The starting design is a nanobody that rests against helices and loops of the YjeF N-terminal domain of Nnr, a bifunctional NAD(P)H-hydrate repair enzyme from Synechocystis sp.

Target sequence: MQEIENWLFTQGMPVAALMEKAALQTAQRLLTLYPLSTYPRIGVVVGPGHNGGDGLVVARELKLQGYQVQVLQPLDKLKPLTQNHVDYGKSLGIPWVDGVQALAHCDLIIDALFGVGLTRLITGAIADLITTINNLPIPVVSIDLPSGIETDTGEILGVAVEADRSFCLGLWKRAYFQDRALAHLGQTELLGIGLPPQAIA

Starting binder: QVQLQESGGGLVQAGGSLRLSCAASGYSISELSTGWYRQAPGKEREFVAAIFRDGSKFYADSVKGRFTISRDNAKNTVYLQMNSLKPEDTAVYYCAATLRSYGRSSRYWGQGTQVTVSS

Folding the sequences together gives this model.
Amino acid sequence: MQEIENWLFTQGMPVAALMEKAALQTAQRLLTLYPLSTYPRIGVVVGPGHNGGDGLVVARELKLQGYQVQVLQPLDKLKPLTQNHVDYGKSLGIPWVDGVQALAHCDLIIDALFGVGLTRLITGAIADLITTINNLPIPVVSIDLPSGIETDTGEILGVAVEADRSFCLGLWKRAYFQDRALAHLGQTELLGIGLPPQAIA
Amino acid sequence: QVQLQESGGGLVQAGGSLRLSCAASGYSISELSTGWYRQAPGKEREFVAAIFRDGSKFYADSVKGRFTISRDNAKNTVYLQMNSLKPEDTAVYYCAATLRSYGRSSRYWGQGTQVTVSS
């Protein structure tokens, strides 16, 4: 998947445009599966990379649809595009919350901590956060991959989010077919982002 | 099928105490994340406290230091000790439990118990 995305970007697809496409598809599915009337309060947990960027666009779109959205951002050093979405989300009045306690008031948690490419063990405060998310009595949806799952092997990198649903973006990651990941994936769905056939070959 | 039955609600003067009980049946409480929510008239249901499968406890800021959640696995019951009660604690209190298994979440709710705190 990373090689395919890199090819798209070298051919002129802006990173920001692909992110908007992926996040809009995700937001549309969330509106259907978790309607405002039943799930008005959404907590979005965002990481520093483009998975966090996807999450922030989803947060924006849900806010615009009338959901009460809040963002938990445990890491401060962000990729530039992700920082832009932080700035825009704040400008729209989306609150940034400081602690996992705020997530307990939510009706749905969106996991946008880490996506593809994670290779190191999750430890420390981030591991504690994931453990807390897994114990809260609140449904969890993961964007692209449950945070803490290795993209190809499905290995648990210390700890991983136990998602109720996972929205795989663009192409199925190999982890979705690994027995060791099954306990974390929940209900899985592939969301199309308009990949051309020559990018997949 | 998990069933949850709350008890212990009632009328109490400000500054007083109550203990709520949530008796579970159909599943062992030690395998559930269990918590308390409350809903005052005209307000959204809000989180109060939770006790996780590993026994760790989690509280809303508005009740921290005043409320204590606990669990008795032998009685399959979760408790909420509410001290230093205030009129703003007046609400219907709901017990909730979540069973998480392989990414599947089943949420169960009790019928609620009324707590009224008079000034």
């Amino acid at each position: 998947m990373q090689e395919i995305e890199n090819w798209l970007f070298t051919q002129g697809m802006p990173v920001a445009a692909l992110m908007e496409k992926a996040a809009l598809q995700t937001a549309q599915r969330l509106l259907t599966l978790y309607p405002l009337s039943t799930y008005p309060r959404i907590g979005v947990v965002v990481g520093p990379g483009h998975n966090g960027g996807d999450g922030l666009v989803v947060a924006r779109e849900l806010k615009l649809q009338g959901y009460q959205v809040q963002v938990l951002q445990p890491l401060d050093k962000l990729k530039p595009l992700t920082q832009n979405h932080v700035d825009y989300g704040k400008s729209l009045g989306i609150p940034w919350v400081d602690g996992v306690q705020a997530l307990a008031h939510c009706d749905l948690i969106i996991d946008a901590l880490f996506g593809v490419g994670l290779t190191r063990l999750i430890t420390g405060a981030i591991a504690d956060l994931i453990t807390t998310i897994n114990n809260l009595p609140i449904p969890v949806v993961s964007i692209d991959l449950p945070s803490g799952i290795e993209t190809d092997t499905g290995e648990i990198l210390g700890v991983a989010v136990e998602a109720d649903r996972s929205f795989c973006l663009g192409l199925w990651k190999r982890a979705y077919f690994q027995d060791r990941a099954l306990a974390h994936l929940g209900q899985t769905e592939l969301l199309g982002i308009g990949l051309p056939p020559q990018a997949i070959a | 099928q998990v069933q949850l039955q709350e008890s212990g609600g009632g009328l109490v003067q400000a500054g007083g105490s109550l203990r709520l009980s949530c008796a579970a049946s159909g599943y062992s409480i030690s395998e559930l994340s269990t918590g308390w929510y409350r809903q005052a008239p005209g307000k959204e249901r809000e989180f109060v406290a939770a006790i996780f499968r590993d026994g760790s406890k989690f509280y809303a800021d508005s009740v921290k230091g005043r409320f204590t959640i606990s669990r008795d696995n032998a009685k399959n019951t979760v408790y909420l000790q509410m001290n230093s009660l205030k009129p703003e604690d007046t609400a219907v209190y709901y017990c909730a439990a979540t069973l998480r298994s392989y990414g599947r979440s089943s949420r169960y709710w009790g019928q609620g118990t009324q707590v009224t705190v008079s000034s």

All structures and binding effects here are computed, not measured. Numbering runs sequentially along each chain, without an antibody scheme.

The binder's framework residues E44, R45 and F47 meet target Q68, R41, A104 and H105, while S33 in CDR1 hydrogen-bonds to the backbone of target N135. In CDR2, F52 and F58 cover a patch including target Q101, T132 and L136, and R53 pairs with target E162. CDR3 lies along target N134, P137, I138 and D164. Each mutant is made from, and compared with, the best design so far.

## Mutant 1: Y102L

Q: Binder Y102, in CDR3, only grazes target L182 and A183. What does Y102L do?

A: Predicted affinity is essentially unchanged. Leucine finds no lasting contact, and the tyrosine probably had little to contribute.

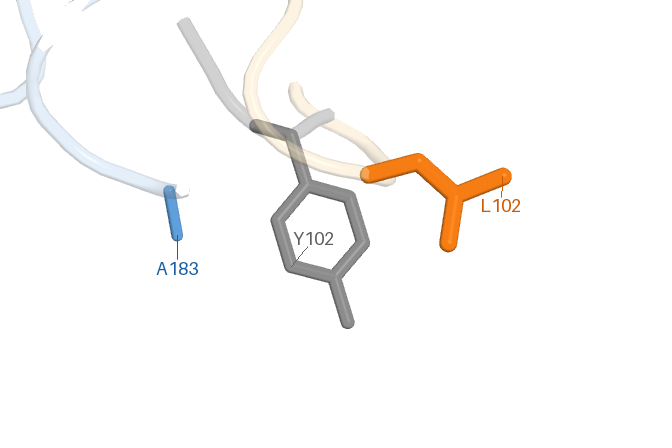
Y102L beside target A183, with the old side chain gray, the new one orange and the target blue. In every panel, a dashed line is a polar contact in that particular model; a bond that most other predictions lack is treated as absent in the text.

## Mutant 2: Y102F

Q: What if Y102F keeps the ring near target L182 and A183 but removes the hydroxyl?

A: The change is predicted to be tolerated, without gain. Phenylalanine makes no steady contact, and the hydroxyl appears dispensable.

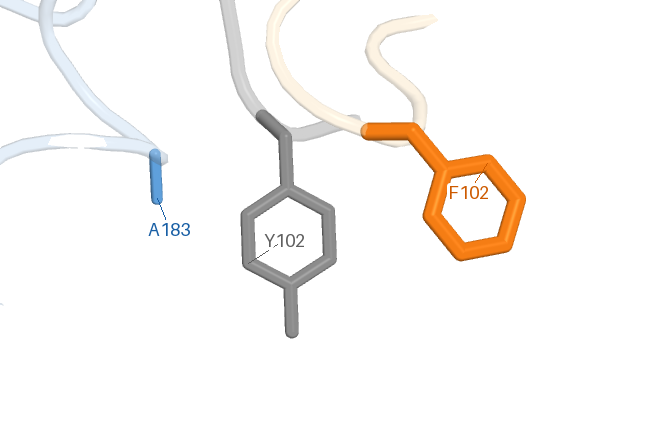
Y102F beside target A183.

## Mutant 3: Y102G

Q: Y102G removes the side chain that brushes target L182 and A183. What follows?

A: The modelled interaction stays about level. Glycine has no stable partner, though neighbouring binder G103 gains a backbone hydrogen bond with target G186. Position 102 seems to need no side chain.

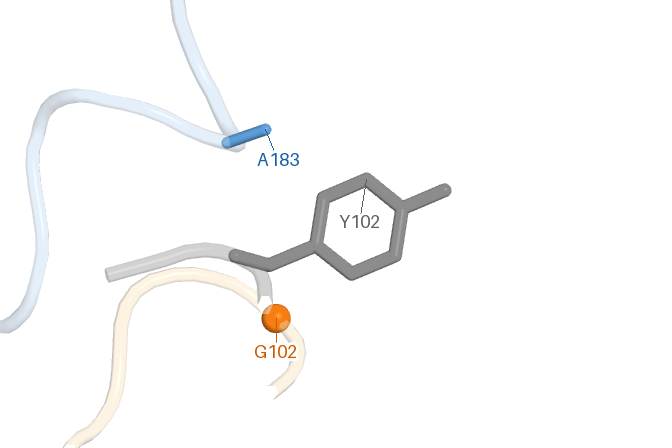
Y102G beside target A183.

## Mutant 4: R53Y, T98V, R100Y

Q: Binder R53 pairs with target E162, and binder T98 touches target P137. Binder R100 pairs with target D164 and bonds to the target backbone at N134, I138 and E162. What do R53Y, T98V and R100Y do?

A: Predicted affinity hardly moves. The pose shifts, placing both tyrosines against target N135 and the valine against target N135, L136 and P137. New packing may offset the lost salt bridges.

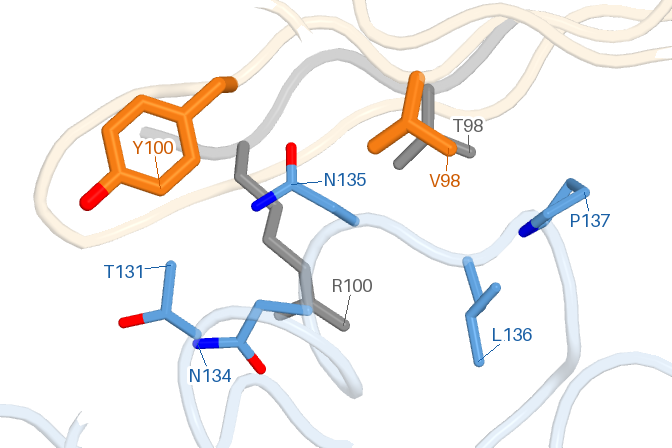
R100Y and T98V with target T131 and N134 through P137, the old binder laid onto the new pose.

## Mutant 5: F52N, R53T, Y102R

Q: Binder F52 covers target T132, N135 and L136, while binder R53 pairs with target E162 and binder Y102 skims target L182 and A183. How do F52N, R53T and Y102R fare?

A: Predicted affinity decreases sharply, and no reliable pose emerges. Since positions 53 and 102 have accepted other changes, losing the F52 ring is a plausible but unproven cause.

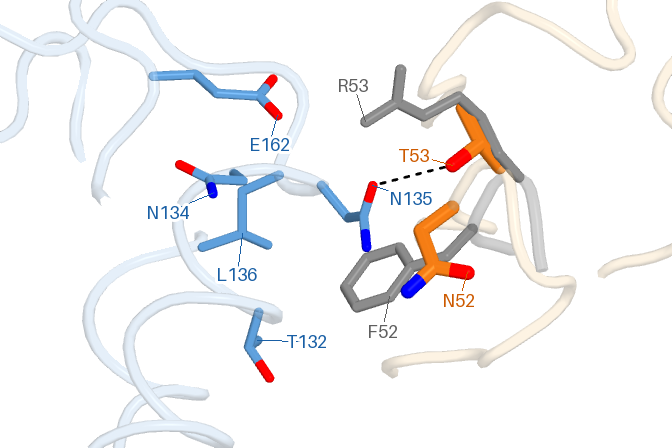
F52N and R53T with target T132, N134, N135, L136 and E162.

## Mutant 6: F52L, G103H, R107M

Q: F52L replaces the ring over target T132, N135 and L136. G103H adds bulk near target D164 and G186, and R107M removes a donor to the backbone of target P137. What results?

A: The combination is predicted to be severely damaging. The binder cannot be placed with confidence. Leucine may be a poor substitute for a flat ring, but either CDR3 change could also be responsible.

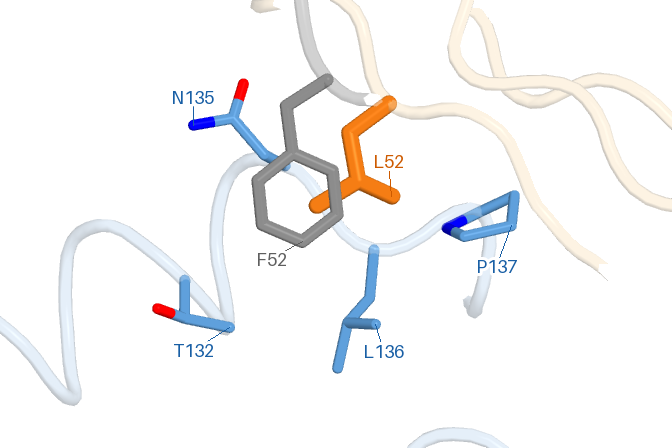
F52L with target T132, N135, L136 and P137.

## Mutant 7: F52N, R53L, Y102I

Q: What happens when F52N removes the ring on target N135, R53L removes the charge facing target E162, and Y102I alters the loose contact with target A183?

A: The modelled interaction gets much weaker, with no dependable pose. Hydrophobic residues at 53 and 102 do not rescue the design, again casting suspicion on F52N.

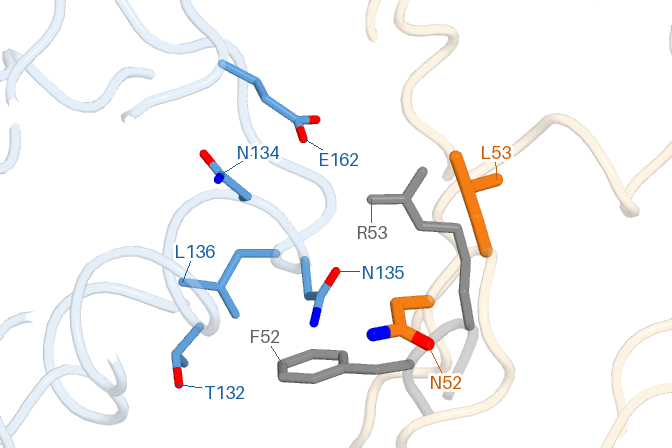
F52N and R53L with target T132, N134, N135, L136 and E162.

## Mutant 8: Y59S, R100K, R104H

Q: Binder Y59 bonds through its backbone to target Q101. Binder R100 pairs with target D164, which binder R104 only brushes. What do Y59S, R100K and R104H do?

A: Together they are predicted to be tolerated. Serine keeps the backbone bond, which requires no particular side chain. Lysine still bonds to the backbone of target N134 and E162, perhaps covering part of arginine's role, and histidine grazes target A183.

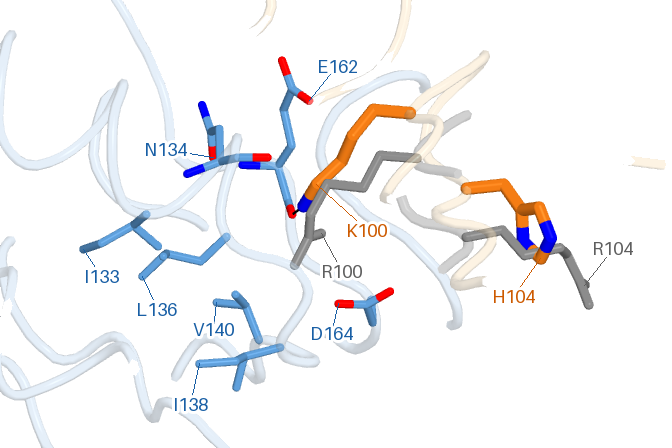
R100K and R104H with target I133, N134, L136, I138, E162 and D164.

## Mutant 9: S33Y, F52L, R107W

Q: Binder S33 and R107 bond to the target backbone at N135 and P137 respectively, and binder F52 also rests on N135. What comes of S33Y, F52L and R107W?

A: Predicted affinity decreases steeply. Without a trustworthy pose, crowding by the new rings cannot be separated from the loss of phenylalanine.

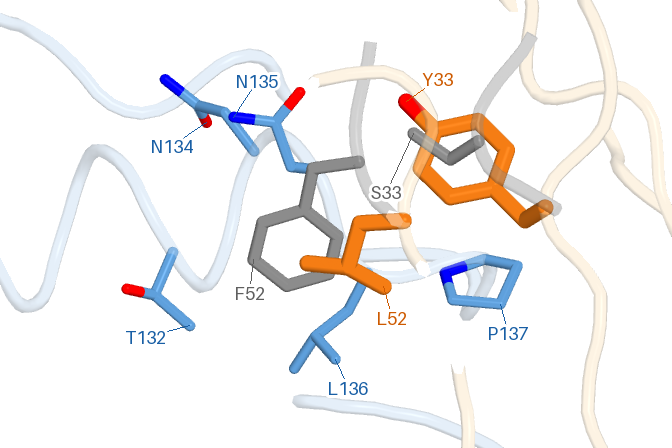
F52L and S33Y with target T132 and N134 through P137.

## Mutant 10: S33L, R100N, S105R

Q: Binder S33 bonds to target N135, while binder R100 and S105 both engage target D164. What is the effect of S33L, R100N and S105R?

A: The set is predicted to be highly damaging and yields no convincing pose. Enlarging both serines while shortening the arginine may disrupt the polar fit. The starting design remains the best design so far.

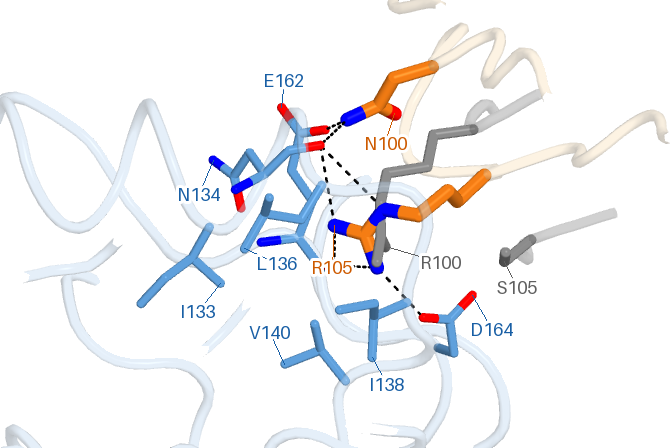
R100N and S105R with target I133, N134, L136, I138, E162 and D164.

## Mutant 11: R107Y

Q: Binder R107, in CDR3, hydrogen-bonds to the backbone of target P137. What does R107Y do?

A: Predicted affinity increases, and the change is carried forward. Tyrosine lies against target P137, I138, P139 and D164, hydrogen-bonding to the I138 backbone and to D164. A ring with a polar tip probably suits this mix of proline surfaces and acceptors.

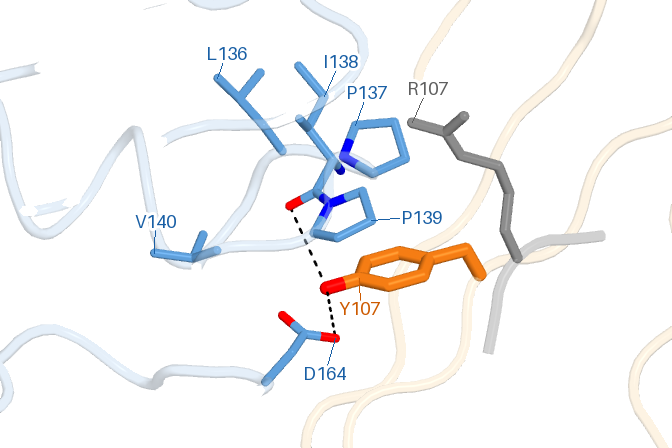
R107Y with target L136 through V140 and D164.

## Mutant 12: R100N

Q: Binder R100 now bonds to the target backbone at N134, L136 and E162 and pairs with target D164. What does R100N do alone?

A: The modelled interaction is about as strong, and arginine stays. Asparagine merely rests on target E162, though new bonds from binder R53 to target N134 and N135 may compensate. This suggests the serine changes matter more in mutant 10, although the background differs.

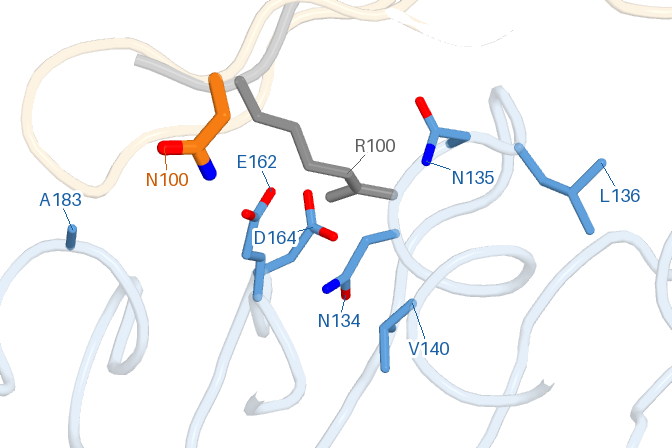
R100N with target N134, N135, L136, E162, D164 and A183.

## Mutant 13: F58L

Q: Binder F58, in CDR2, now sits against target V100, Q101 and T132. How does F58L fare?

A: It is predicted to be advantageous and joins R107Y in the best design so far. Leucine keeps only the contact with target Q101. A smaller side chain may fit more easily, but the contacts do not explain the gain.

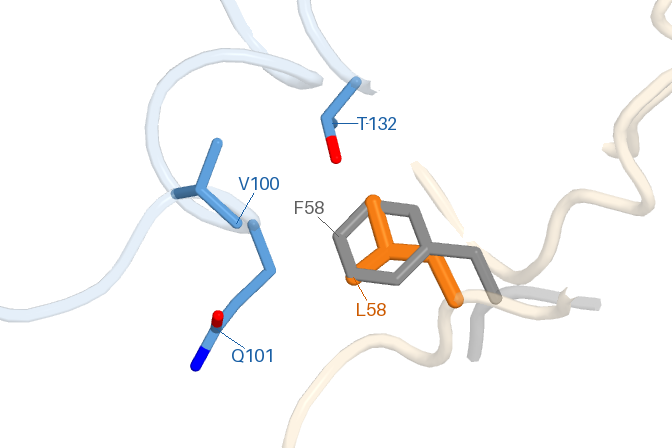
F58L with target V100, Q101 and T132.

## Mutant 14: T98K, Y102G, Y107H

Q: Binder T98 now bonds to the backbone of target N135 and L136. Binder Y102 skims target A183, and binder Y107 covers target P137 through P139 and D164. What do T98K, Y102G and Y107H bring?

A: The modelled interaction gets stronger, and all three are kept. Lysine bonds to the target backbone at I133, N134, L136 and I138, while histidine retains the bond to target D164. Lysine's positive tip plausibly suits the carbonyls exposed where a target helix ends, though this mutant does not isolate it.

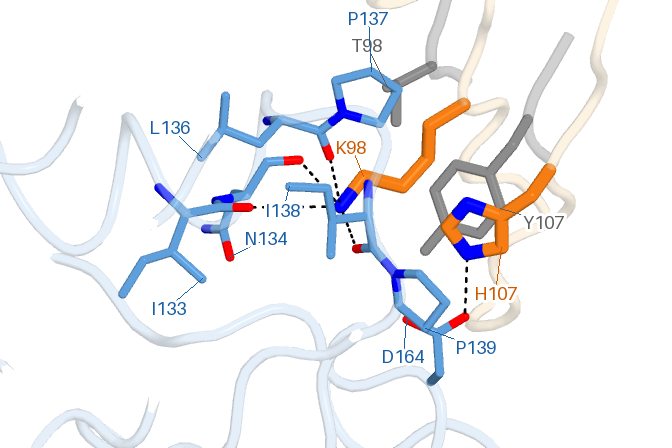
Y107H and T98K with target I133, N134, L136 through P139 and D164.

## Mutant 15: K98R

Q: Binder K98 bonds to that helix end and touches target P137. What does K98R do?

A: Predicted affinity holds steady, so lysine remains. Arginine reaches much the same target backbone, exchanging I138 for E162. Either long, positive donor seems to fit.

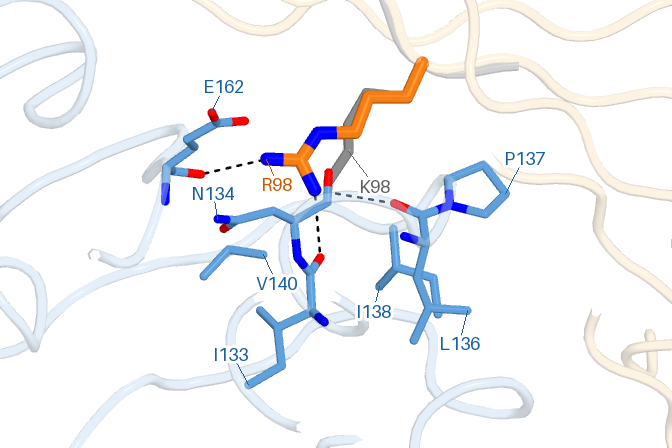
K98R with target I133, N134, L136, P137, I138 and E162.

## Mutant 16: H107Y

Q: Binder H107 touches target I138 and P139 and bonds to target D164. What if H107Y restores tyrosine?

A: The reversal is predicted to be tolerated without benefit, and histidine stays. Tyrosine regains target P137 and the I138 backbone bond, while some bonds elsewhere disappear. With these rings equivalent and Y102G neutral earlier, T98K is the likeliest source of mutant 14's gain.

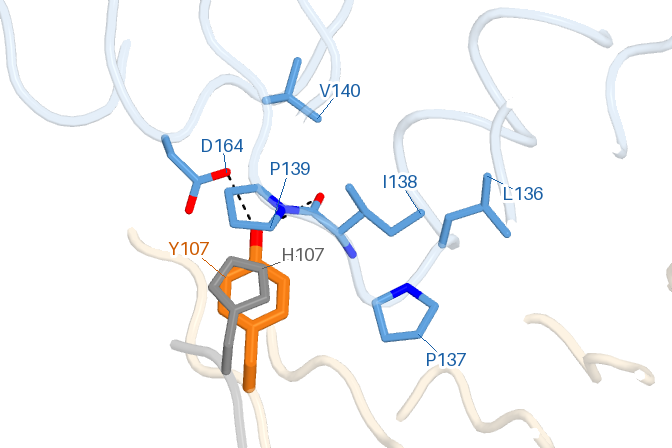
H107Y with target L136 through V140 and D164.

## Mutant 17: S33Q, L58Y, R100K

Q: Binder S33 bonds to target N135, and binder L58 now only grazes the patch around target Q101. Binder R100 bonds to the target backbone at A163, A183 and H184. What follows S33Q, L58Y and R100K?

A: Predicted affinity decreases greatly. Glutamine bonds to the backbone of target N134 instead, tyrosine bonds to target Q101, and lysine pairs with target E162. Binder positions 33 and 53 both lose their hydrogen bonds to target N135, which may outweigh these additions, though no single change can be blamed.

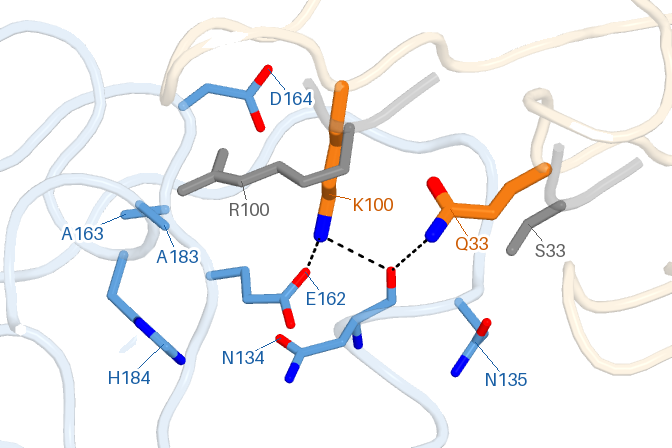
R100K and S33Q with target N134, N135, E162, A163, A183 and H184.

## Mutant 18: R53Y, L58A, R104Y

Q: Binder R53 engages target N135 and E162, binder L58 brushes target Q101, and binder R104 bonds to the backbone of target G186. What do R53Y, L58A and R104Y do?

A: The modelled interaction gets weaker, and the changes are dropped. Binder Y53 rests on target N135, binder Y104 rests on target G186 and Q187, and alanine makes no lasting contact. Trading polar bonds for packing may be costly, as may trimming the leucine.

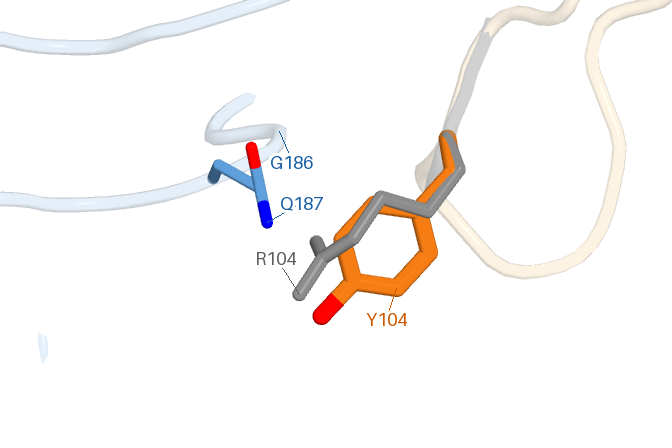
R104Y with target G186 and Q187.

## The resulting design

The best design overall is mutant 14: QVQLQESGGGLVQAGGSLRLSCAASGYSISELSTGWYRQAPGKEREFVAAIFRDGSKLYADSVKGRFTISRDNAKNTVYLQMNSLKPEDTAVYYCAAKLRSGGRSSHYWGQGTQVTVSS

It carries F58L, T98K, Y102G and R107H, and its predicted affinity is far above that of the start, with a confidently modelled interface.

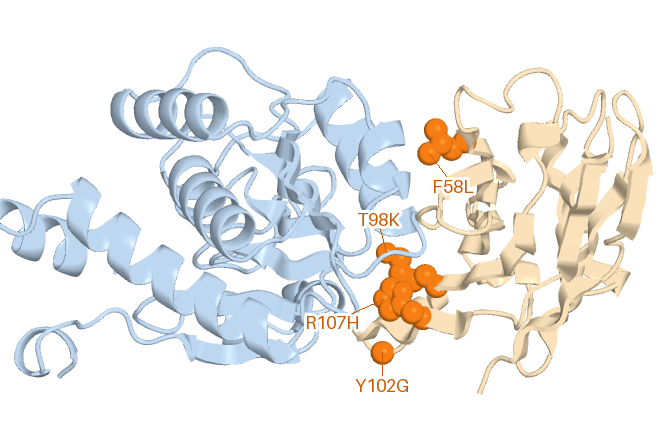
The final complex, with the target pale blue, the binder pale orange and the side chains that differ from the start as orange spheres.

The predictions favor a ring with a polar group, tyrosine or histidine, at binder position 107, against target P139 and D164. At binder 98 they favor lysine or arginine, donating hydrogen bonds to the target backbone around I133, N134 and L136. Leucine is preferred over phenylalanine at binder 58, for unclear reasons.

Binder S33, F52 and R53 surround target N135, while framework E44, R45 and F47 hold target R41, Q68 and H105 in the model but are never varied. Binder 102 accepts side chains of very different size, and binder 100 is more forgiving than its contacts suggest.

The predictions argue against enlarging binder S33 or removing the F52 ring. Every mutant that does either shows a large decrease in predicted affinity, although always alongside other changes.